# Reshaping a nanobody against a Thermococcus PqqD family protein

A tyrosine sits in a loop between strands of this PqqD family protein from Thermococcus. It marks one side of a site that runs across those strands to a neighbouring pair of helices. Our binder is a nanobody of 123 residues.

Target sequence: MEESLLFSPFYKPKIKPLHIISYSDYALCYDYSTGRIFTVNKMGELVLKYSNGSLTIKEIANYVKKDIDEEIDIEIITKDILEFIKHLSKLGLLQNDKEACE

Starting nanobody: QVQLQESGGGLVQAGGSLRLSCTTSGLDVGKYATSWFRQAPGEEREFVGAIDWSSGRTDYADSVKGRFTISRDNAKNTFYLQMNSLKTEDTAVYYCAAVRIARSIYGTPYEYWGQGTQVTVSS

Backbone model:
């Protein structure tokens, strides 16, 4: 499957359960199943929160824009979210990245 | 080049105390989140606790909260795990880890781990 197929307009990303430690400017994330650790900024933390298998990437972008209380173009937020979801897929952190082929 | 080295492991009786050190080199401490993990034989690696170098804030797994304390010494590029009231279930290899703090939506892919130090708690 090509990575571009992961992001059809109907794809609803679902992240694996993570241990998340929120600090003021970032969060530390740990995946017990793979042993990987990484950090995200506050926008990334919100994307993880909304990547529950029920929302498309466009819907996630809308919620994130509302939550971050900043004047950022929705198209920029959507591009950043797409790149982050691709990264999560490469790390093995998506539960449903094979379903994106639909 | 970032390097992490644990020290201070050993054999200790239940109820006792032990202090682990993680000495860092090549790490700009303001740009990394640092943490302690442990792994018992046949078990998955478990989060123990973390410290944010810039604020000094700490966080702990429920299983160790109130018994373990993380602290730092910026002058020595070292952070510590003080382990009190040790139990036999604390027996594990303990690892320190560092990961770059994200400046954009997600951080760099590089995570650094120490080699581990054995802690054995006897009854």
């Amino acid at each position: 499957m090509e990575e571009s197929l992961l992001f059809s307009p109907f794809y609803k990303p679902k992240i694996k359960p993570l241990h998340i430690i929120s600090y003021s400017d970032y969060a530390l994330c740990y995946d017990y199943s793979t042993g990987r650790i990484f950090t995200v900024n506050k926008m990334g933390e919100l994307v993880l929160k909304y990547s529950n298998g029920s929302l498309t990437i466009k819907e996630i972008a809308n919620y994130v824009k509302k939550d971050i209380d900043e004047e950022i173009d929705i198209e920029i937020i959507t591009k950043d979210i797409l790149e982050f979801i691709k990264h999560l897929s490469k790390l093995g952190l998506l539960q449903n990245d094979k379903e994106a082929c639909e | 080049q970032v390097q992490l080295q644990e020290s201070g492991g050993g054999l200790v009786q239940a109820g006792g105390s032990l202090r682990l050190s993680c000495t860092t080199s090549g790490l700009d401490v303001g740009k990394y989140a640092t943490s302690w993990f442990r792994q018992a034989p046949g078990e998955e690696r478990e989060f123990v606790g973390a410290i944010d170098w810039s604020s000094g804030r700490t966080d702990y797994a429920d299983s160790v909260k109130g018994r373990f304390t993380i602290s730092r010494d910026n002058a020595k590029n070292t952070f510590y795990l003080q382990m009190n009231s040790l139990k036999t279930e604390d027996t594990a290899v303990y690892y320190c880890a560092a990961v770059r703090i994200a400046r954009s939506i997600y951080g760099t892919p590089y995570e650094y781990w120490g080699q581990g130090t054995q802690v054995t708690v006897s009854s």

Every structure and outcome here comes from prediction, and none has been tested at the bench. Residues are numbered sequentially along each chain, with no antibody numbering scheme.

The tyrosine is target Y26, and at the outset the binder's A33, D52 and I101 gather around it. The binder's framework rests on the strands, while CDR3 hydrogen-bonds along target I37, T39 and N41 and reaches the helices. Each step mutates the best design so far.

## Step 1: R to E at position 57, I to W at position 101

Relative to the start, this pair is predicted to make a far poorer binder. R57 in CDR2 lies against target Y23, and I101 in CDR3 against target Y26. The variant has no reliable pose, so we cannot tell whether the charge reversal or the added bulk matters more.

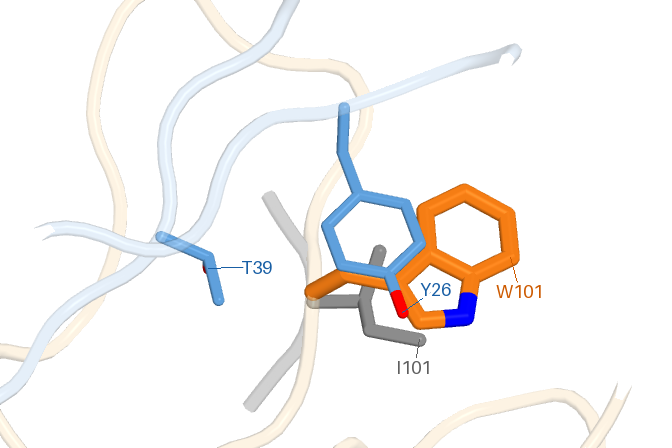
I to W at position 101 with target Y26 and T39, the old side chain gray, the new one orange and the target blue. Each close-up shows one of several predicted models, with close polar atoms joined by dashes; only those that persist from model to model count as bonds in the text.

## Step 2: D to F at position 59, Y to N at position 106

This binder is a comparable predicted hit to the start, which we keep. F59 in CDR2 touches target I21, as the aspartate does. In CDR3, N106 trades the tyrosine's contact with target F84 and H87 for contact with E83 and a hydrogen bond to the F84 backbone. The binder also loses its bonds to target N41, so gains and losses may cancel.

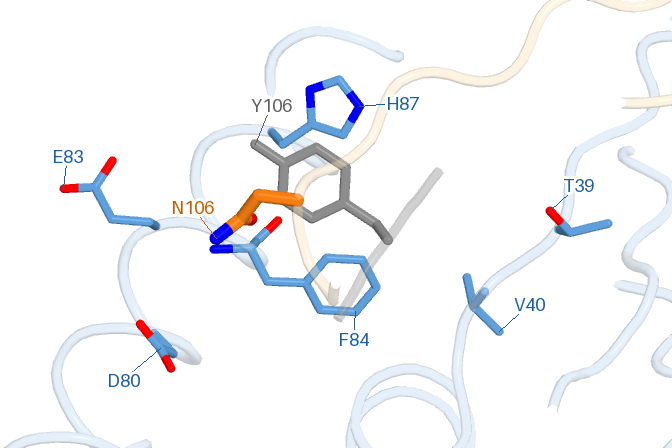
Y to N at position 106 with target D80, E83, F84 and H87.

## Step 3: Y to N at position 106, P to I at position 109

Against the start, the predicted advantage goes to the variant, and both mutations carry forward. N106 now hydrogen-bonds to the backbone of target D80 and F84 and lies against E83 and F84; a short amide seems suited to reaching this helix's main chain. Further along CDR3, I109 meets target F38, whereas the proline only grazes R36. Together these apparently outweigh the loss of backbone bonds to target N41 and between binder G107 and target T39.

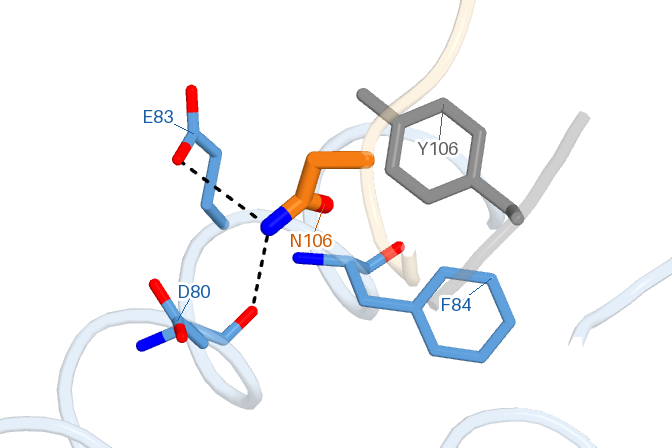
Y to N at position 106 with target D80, E83 and F84, the old binder overlaid on the new pose.

## Step 4: A to V at position 50, R to H at position 100

Placed in the best design so far, these mutations shift predicted binding unfavorably. V50 in CDR2, like the alanine, only skims target I21, Y23 and L28, and H100 in CDR3 keeps the backbone hydrogen bond to target T39. Binder I105 even gains target I81, so the contacts don't explain the drop.

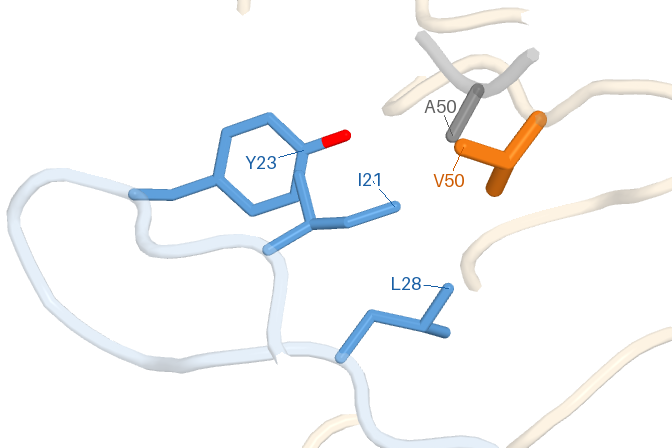
A to V at position 50 with target I21, Y23 and L28.

## Step 5: K to D at position 31, I to M at position 105

These mutations make a better predicted binder, and we keep both. I105 in CDR3 sits between the helices, against target M43, G44, D80 and F84. Methionine gives up G44 but reaches V47 and I81, as a longer, flexible chain might in a largely hydrophobic groove. It is the likelier contributor, since neither residue at position 31 in CDR1 holds a target contact, though the step does not separate them.

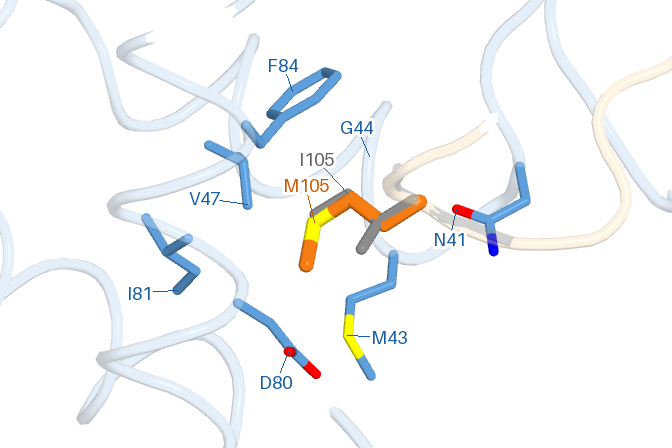
I to M at position 105 with target M43, G44, V47, D80, I81 and F84.

## Step 6: A to Y at position 102, E to Q at position 111

This binder is a much weaker predicted hit. Y102 keeps the alanine's contacts with target T39 and V40 and extends to F84 and H87, but binder N106 loses its hydrogen bonds to the helix. At the end of CDR3, neutral Q111 stays on target I37 without the salt bridge that E111 by now makes to target R36. Crowding, the lost charge or both could be responsible.

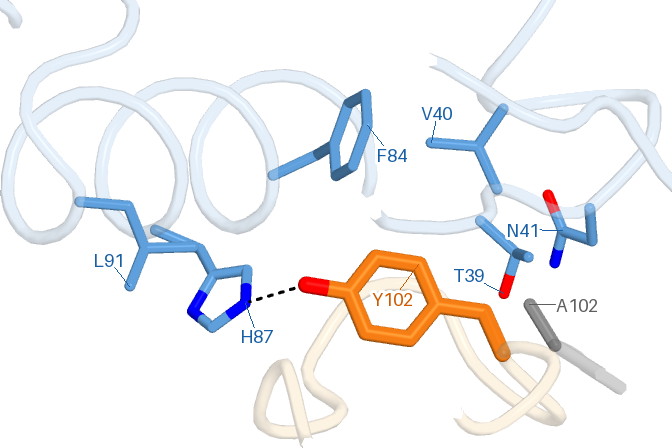
A to Y at position 102 with target T39, V40, F84 and H87.

## Step 7: D to Y at position 59, I to L at position 101

The predicted advantage lies heavily with the best design so far. Y59 spreads from target I21 onto S22 and Y23 and hydrogen-bonds to the S22 backbone, while binder R57 loses its own bond there. L101 still touches target Y26, but the salt bridge to target R36 disappears. The tyrosine may merely displace an existing interaction, and leucine's different branching may reseat CDR3.

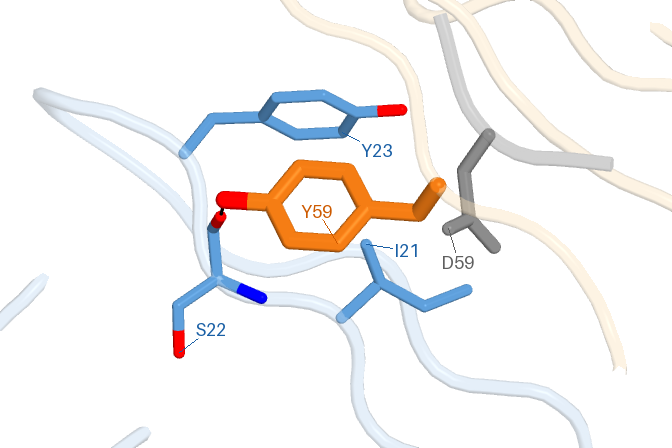
D to Y at position 59 with target I21, S22 and Y23.

## Step 8: A to E at position 33, E to D at position 111

Together these move predicted binding the unfavorable way. D111 preserves the glutamate's salt bridge to target R36 and its hold on I37. E33 in CDR1 keeps target Y26 and adds L28, placing a carboxylate against aromatic and aliphatic side chains. I suspect the cost lies in shielding that charge from water.

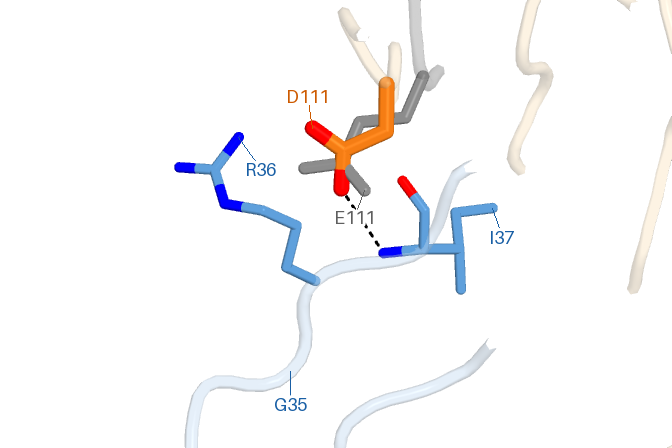
E to D at position 111 with target G35, R36 and I37.

## Step 9: R to L at position 103, N to A at position 106

The pair is predicted to make a far poorer binder. Position 103 in CDR3 only brushes target N41 with either side chain. A106, lacking the amide, loses the hydrogen bonds to target D80 and F84 and scarcely reaches the helix, which is the more evident explanation.

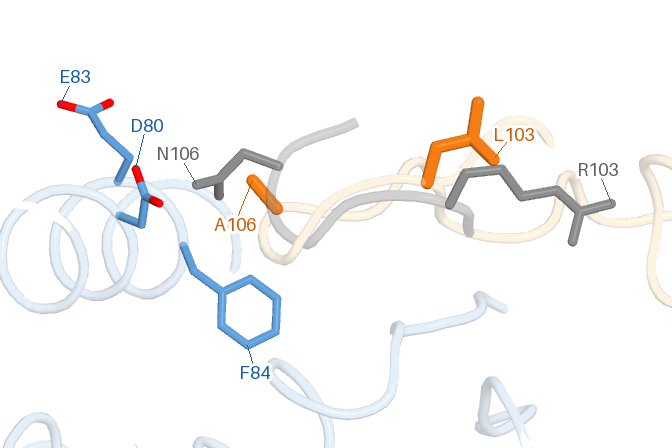
N to A at position 106 and R to L at position 103 with target D80, E83 and F84.

## Step 10: A to W at position 50, A to F at position 97

This variant is modelled as a much weaker hit. Both alanines have little or no target contact; W50 now presses against target Y23, Y26 and L28, and F97, at the base of CDR3, against I37. Meanwhile binder A33, F47 and D52 lose target Y26, H19 and Y23, respectively. The rings probably wedge apart surfaces that already fit.

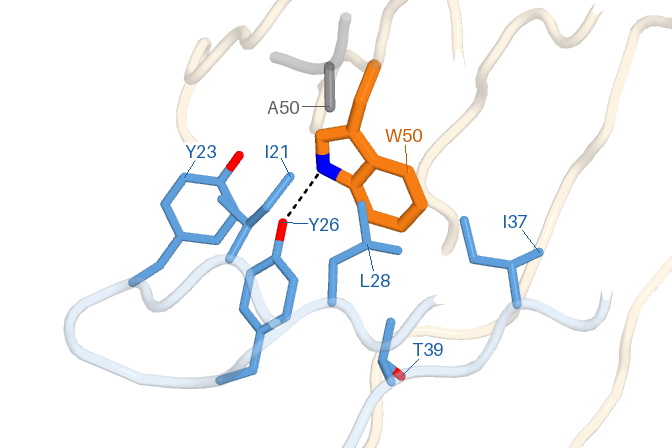
A to W at position 50 with target I21, Y23, Y26 and L28.

## Step 11: I to V at position 51, I to D at position 101

The prediction strongly favors the best design so far. I51 in CDR2 is only marginally in touch with target Y23, while I101 lies against Y26. No trustworthy pose emerges for the variant, though aspartate would be a poor substitute for a hydrophobic partner of that ring.

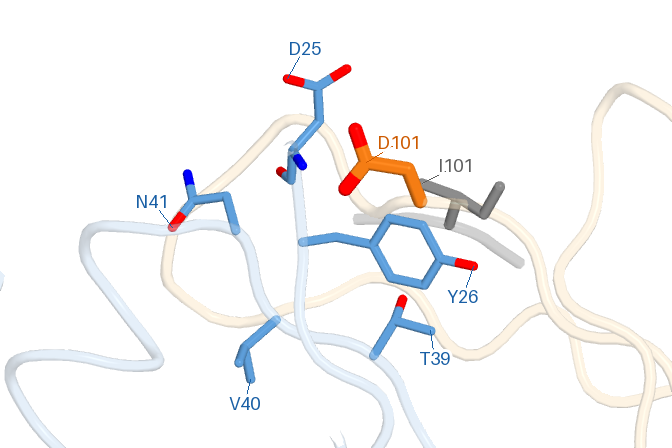
I to D at position 101 with target D25, Y26 and T39.

## Step 12: M to R at position 105, N to H at position 106

These mutations shift computed binding sharply for the worse. R105 forms a salt bridge with target D80 and keeps M43, but abandons V47, I81 and F84. H106 stays against target E83 and F84 without the backbone hydrogen bonds. The new ion pair apparently cannot repay those losses.

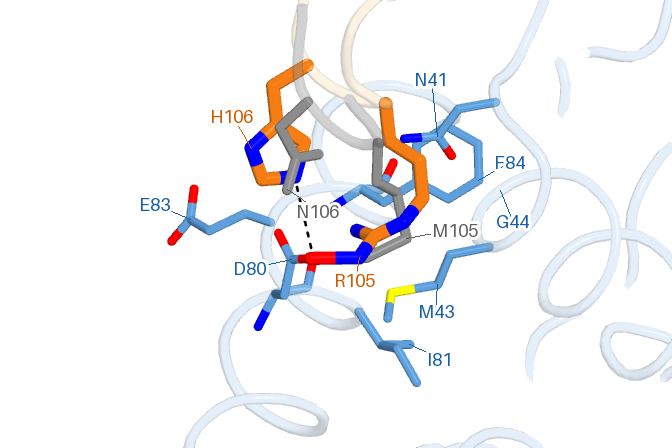
M to R at position 105 and N to H at position 106 with target M43, D80, I81, E83 and F84.

## Step 13: R to T at position 100, I to K at position 109

The result is an equivalent binder by prediction, and we do not adopt it. T100 keeps the bond to target T39, which uses the binder's backbone and needs no arginine. K109 leaves target F38, and binder E111 and W113 loosen against target I37. The tie suggests that the contact between I109 and F38 is dispensable.

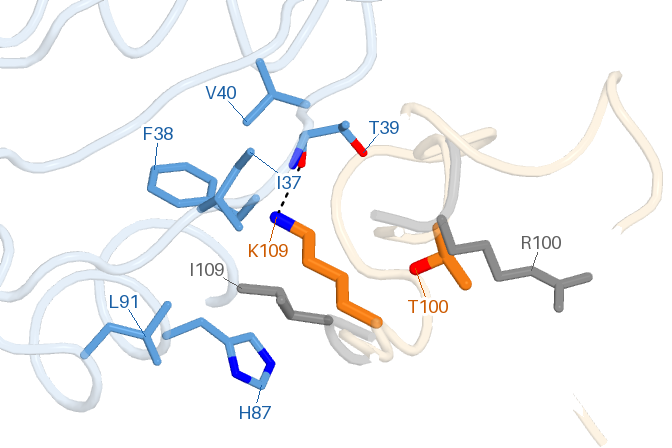
I to K at position 109 and R to T at position 100 with target I37, F38 and T39.

## Step 14: N to W at position 106, I to L at position 109

This binder is a weaker predicted hit. W106 lies across target E83, F84 and H87 and hydrogen-bonds to H87, while L109 moves from target F38 to H87 and L91. The loop regains its bonds to target N41 but loses those from position 106 to the helix backbone and from E111 to target I37. That seems an unprofitable exchange.

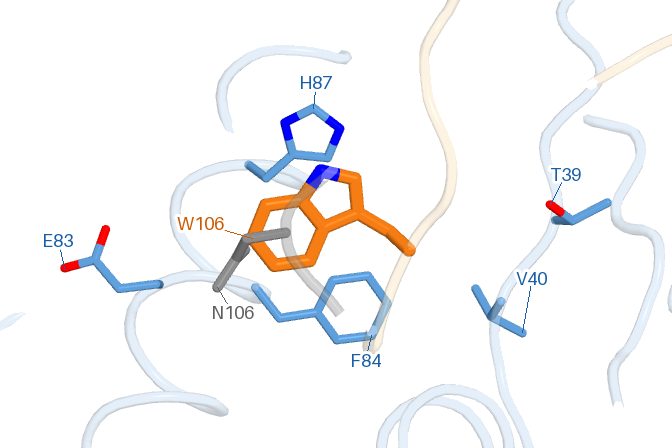
N to W at position 106 with target E83, F84 and H87, the old binder overlaid on the new pose.

## Step 15: A to Q at position 102, E to Y at position 111

The best design so far has a large predicted advantage. Q102 reproduces the alanine's contacts with target T39 and V40. Y111, however, drifts from target R36 and I37, losing both salt bridge and hydrogen bond. As in step 6, removing the acid is a plausible cause, but again position 102 grows at the same time.

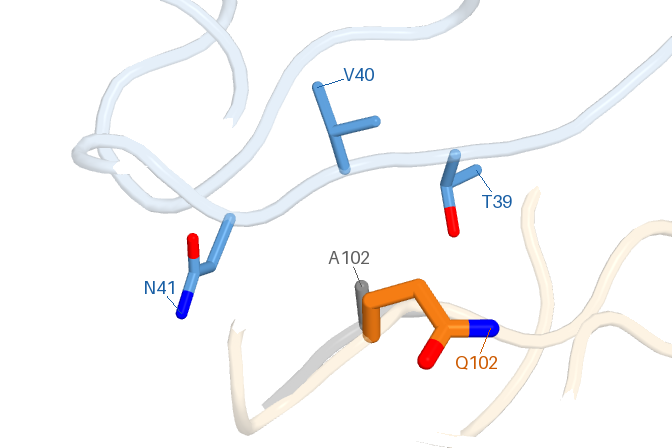
A to Q at position 102 with target T39, V40 and N41.

## Step 16: D to I at position 52, M to L at position 105

These mutations shift expected binding unfavorably. I52 in CDR2 still touches target Y23 and Y26 but cannot hydrogen-bond to Y26, and binder R57 loses its bond to target S22. L105 remains in the groove but falls short of target V47. Either change could account for the decline.

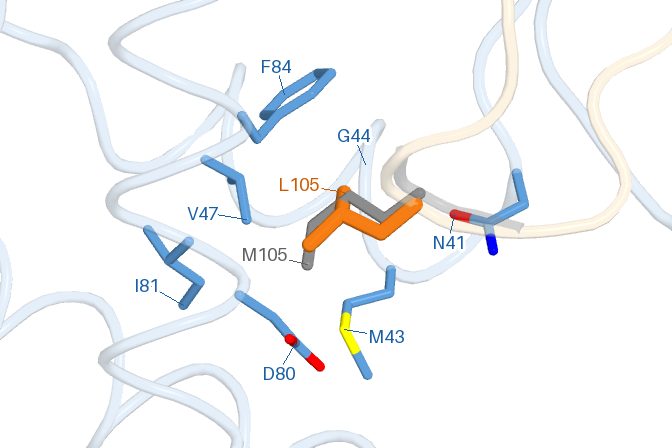
M to L at position 105 with target M43, V47, D80, I81 and F84.

## Step 17: R to Q at position 57, A to V at position 97

This pair makes an equivalent predicted binder, so the best design so far stands. Q57 stays against target Y23 without the bond to S22, suggesting that bond is not essential. V97 just reaches target I37, while in the framework W113 loses I37 and F47 loses target H19.

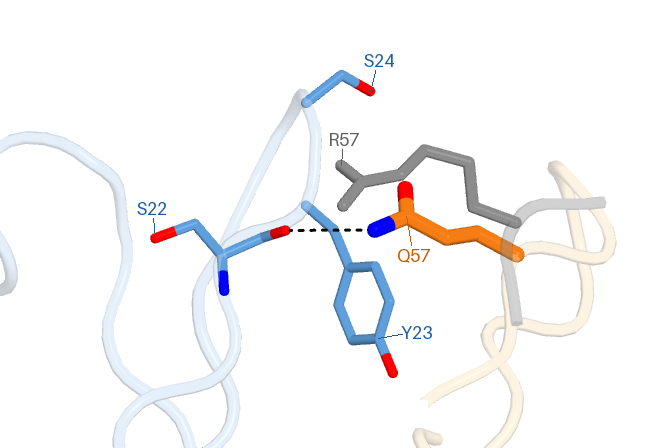
R to Q at position 57 with target S22, Y23 and S24.

## Step 18: D to W at position 52, I to L at position 101

This variant is a far weaker predicted hit. W52 leaves target Y26, forfeiting the hydrogen bond, and lies against I21, Y23, A27 and L28. L101 keeps Y26 and adds target T39, but binder A33 loses Y26, F47 loses target H19 and A102 loses its close fit against T39. The indole probably disrupts the cluster around the tyrosine, though leucine may share the blame.

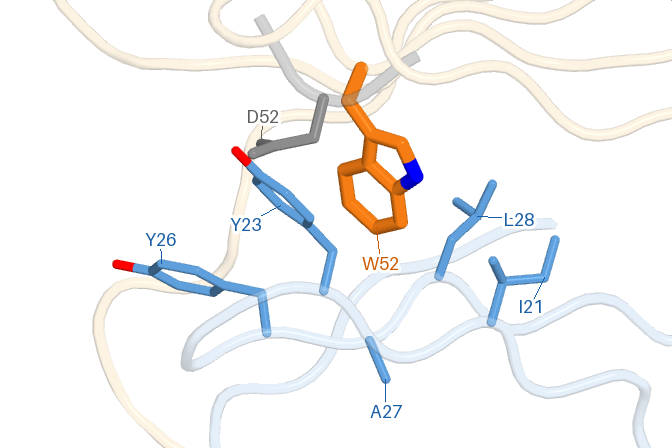
D to W at position 52 with target I21, Y23, Y26, A27 and L28.

## Step 19: I to N at position 109, E to D at position 111

The predicted advantage goes to the variant, and both mutations are kept. N109 gives up target F38 and has no persistent contact, while neighbouring binder T108 settles against target H87. D111 retains the salt bridge and the bond to the target I37 backbone, and now also lies snugly against R36. The shorter acid and polar neighbour may let the loop sit better. Because D111 also appears in step 8, this outcome points to E33 as the likelier liability there.

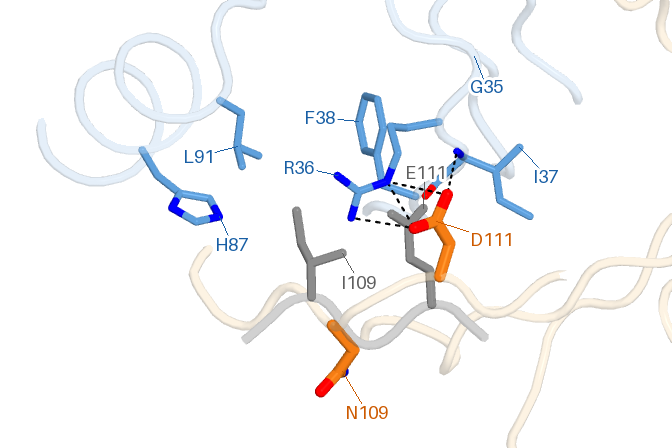
E to D at position 111 and I to N at position 109 with target R36, I37, F38 and H87.

## What the target wants from a binder

The best design overall comes from step 19 and carries D31, M105, N106, N109 and D111. It is predicted to bind far better than the start, with a confidently modelled interface.

Final nanobody: QVQLQESGGGLVQAGGSLRLSCTTSGLDVGDYATSWFRQAPGEEREFVGAIDWSSGRTDYADSVKGRFTISRDNAKNTFYLQMNSLKTEDTAVYYCAAVRIARSMNGTNYDYWGQGTQVTVSS

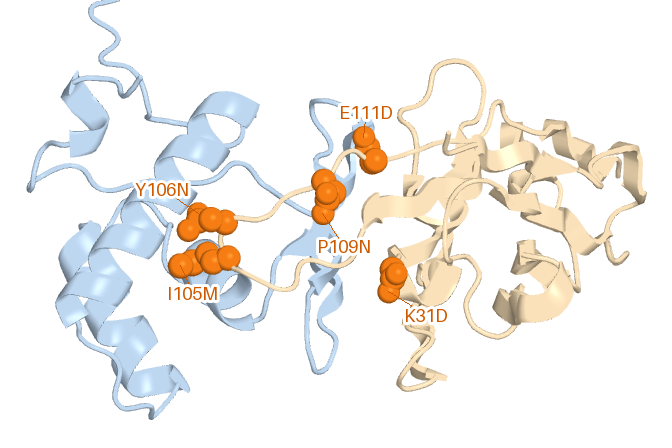
The final complex, with the target pale blue, the binder pale orange and side chains that differ from the start as orange spheres.

Mutations always come in pairs here, so single-position preferences are inferences. At the helices, the predictions favor a flexible hydrophobic side chain, methionine, at binder position 105, and an asparagine at 106 to hydrogen-bond with the backbone of target D80 and F84. At the strands, they favor an acid at 111 facing target R36, and a small residue at 102, whose backbone joins that of position 100 in bonding to target T39. Binder F37, F47, V99 and W113 supply the surrounding hydrophobic contact, though none is varied.

Around target Y26, the predictions favor keeping binder A33, the hydrogen-bonding D52 and I101; every variant replacing that isoleucine, even with leucine, fares far worse. Positions 57, 100 and 109 accept some polar substitutions. They disfavor bulky rings at 50, 52, 97 and 102, charge at 33, 101 and 105, and loss of the acid at 111. On this surface, a larger side chain that adds contacts often does so at the expense of its neighbours.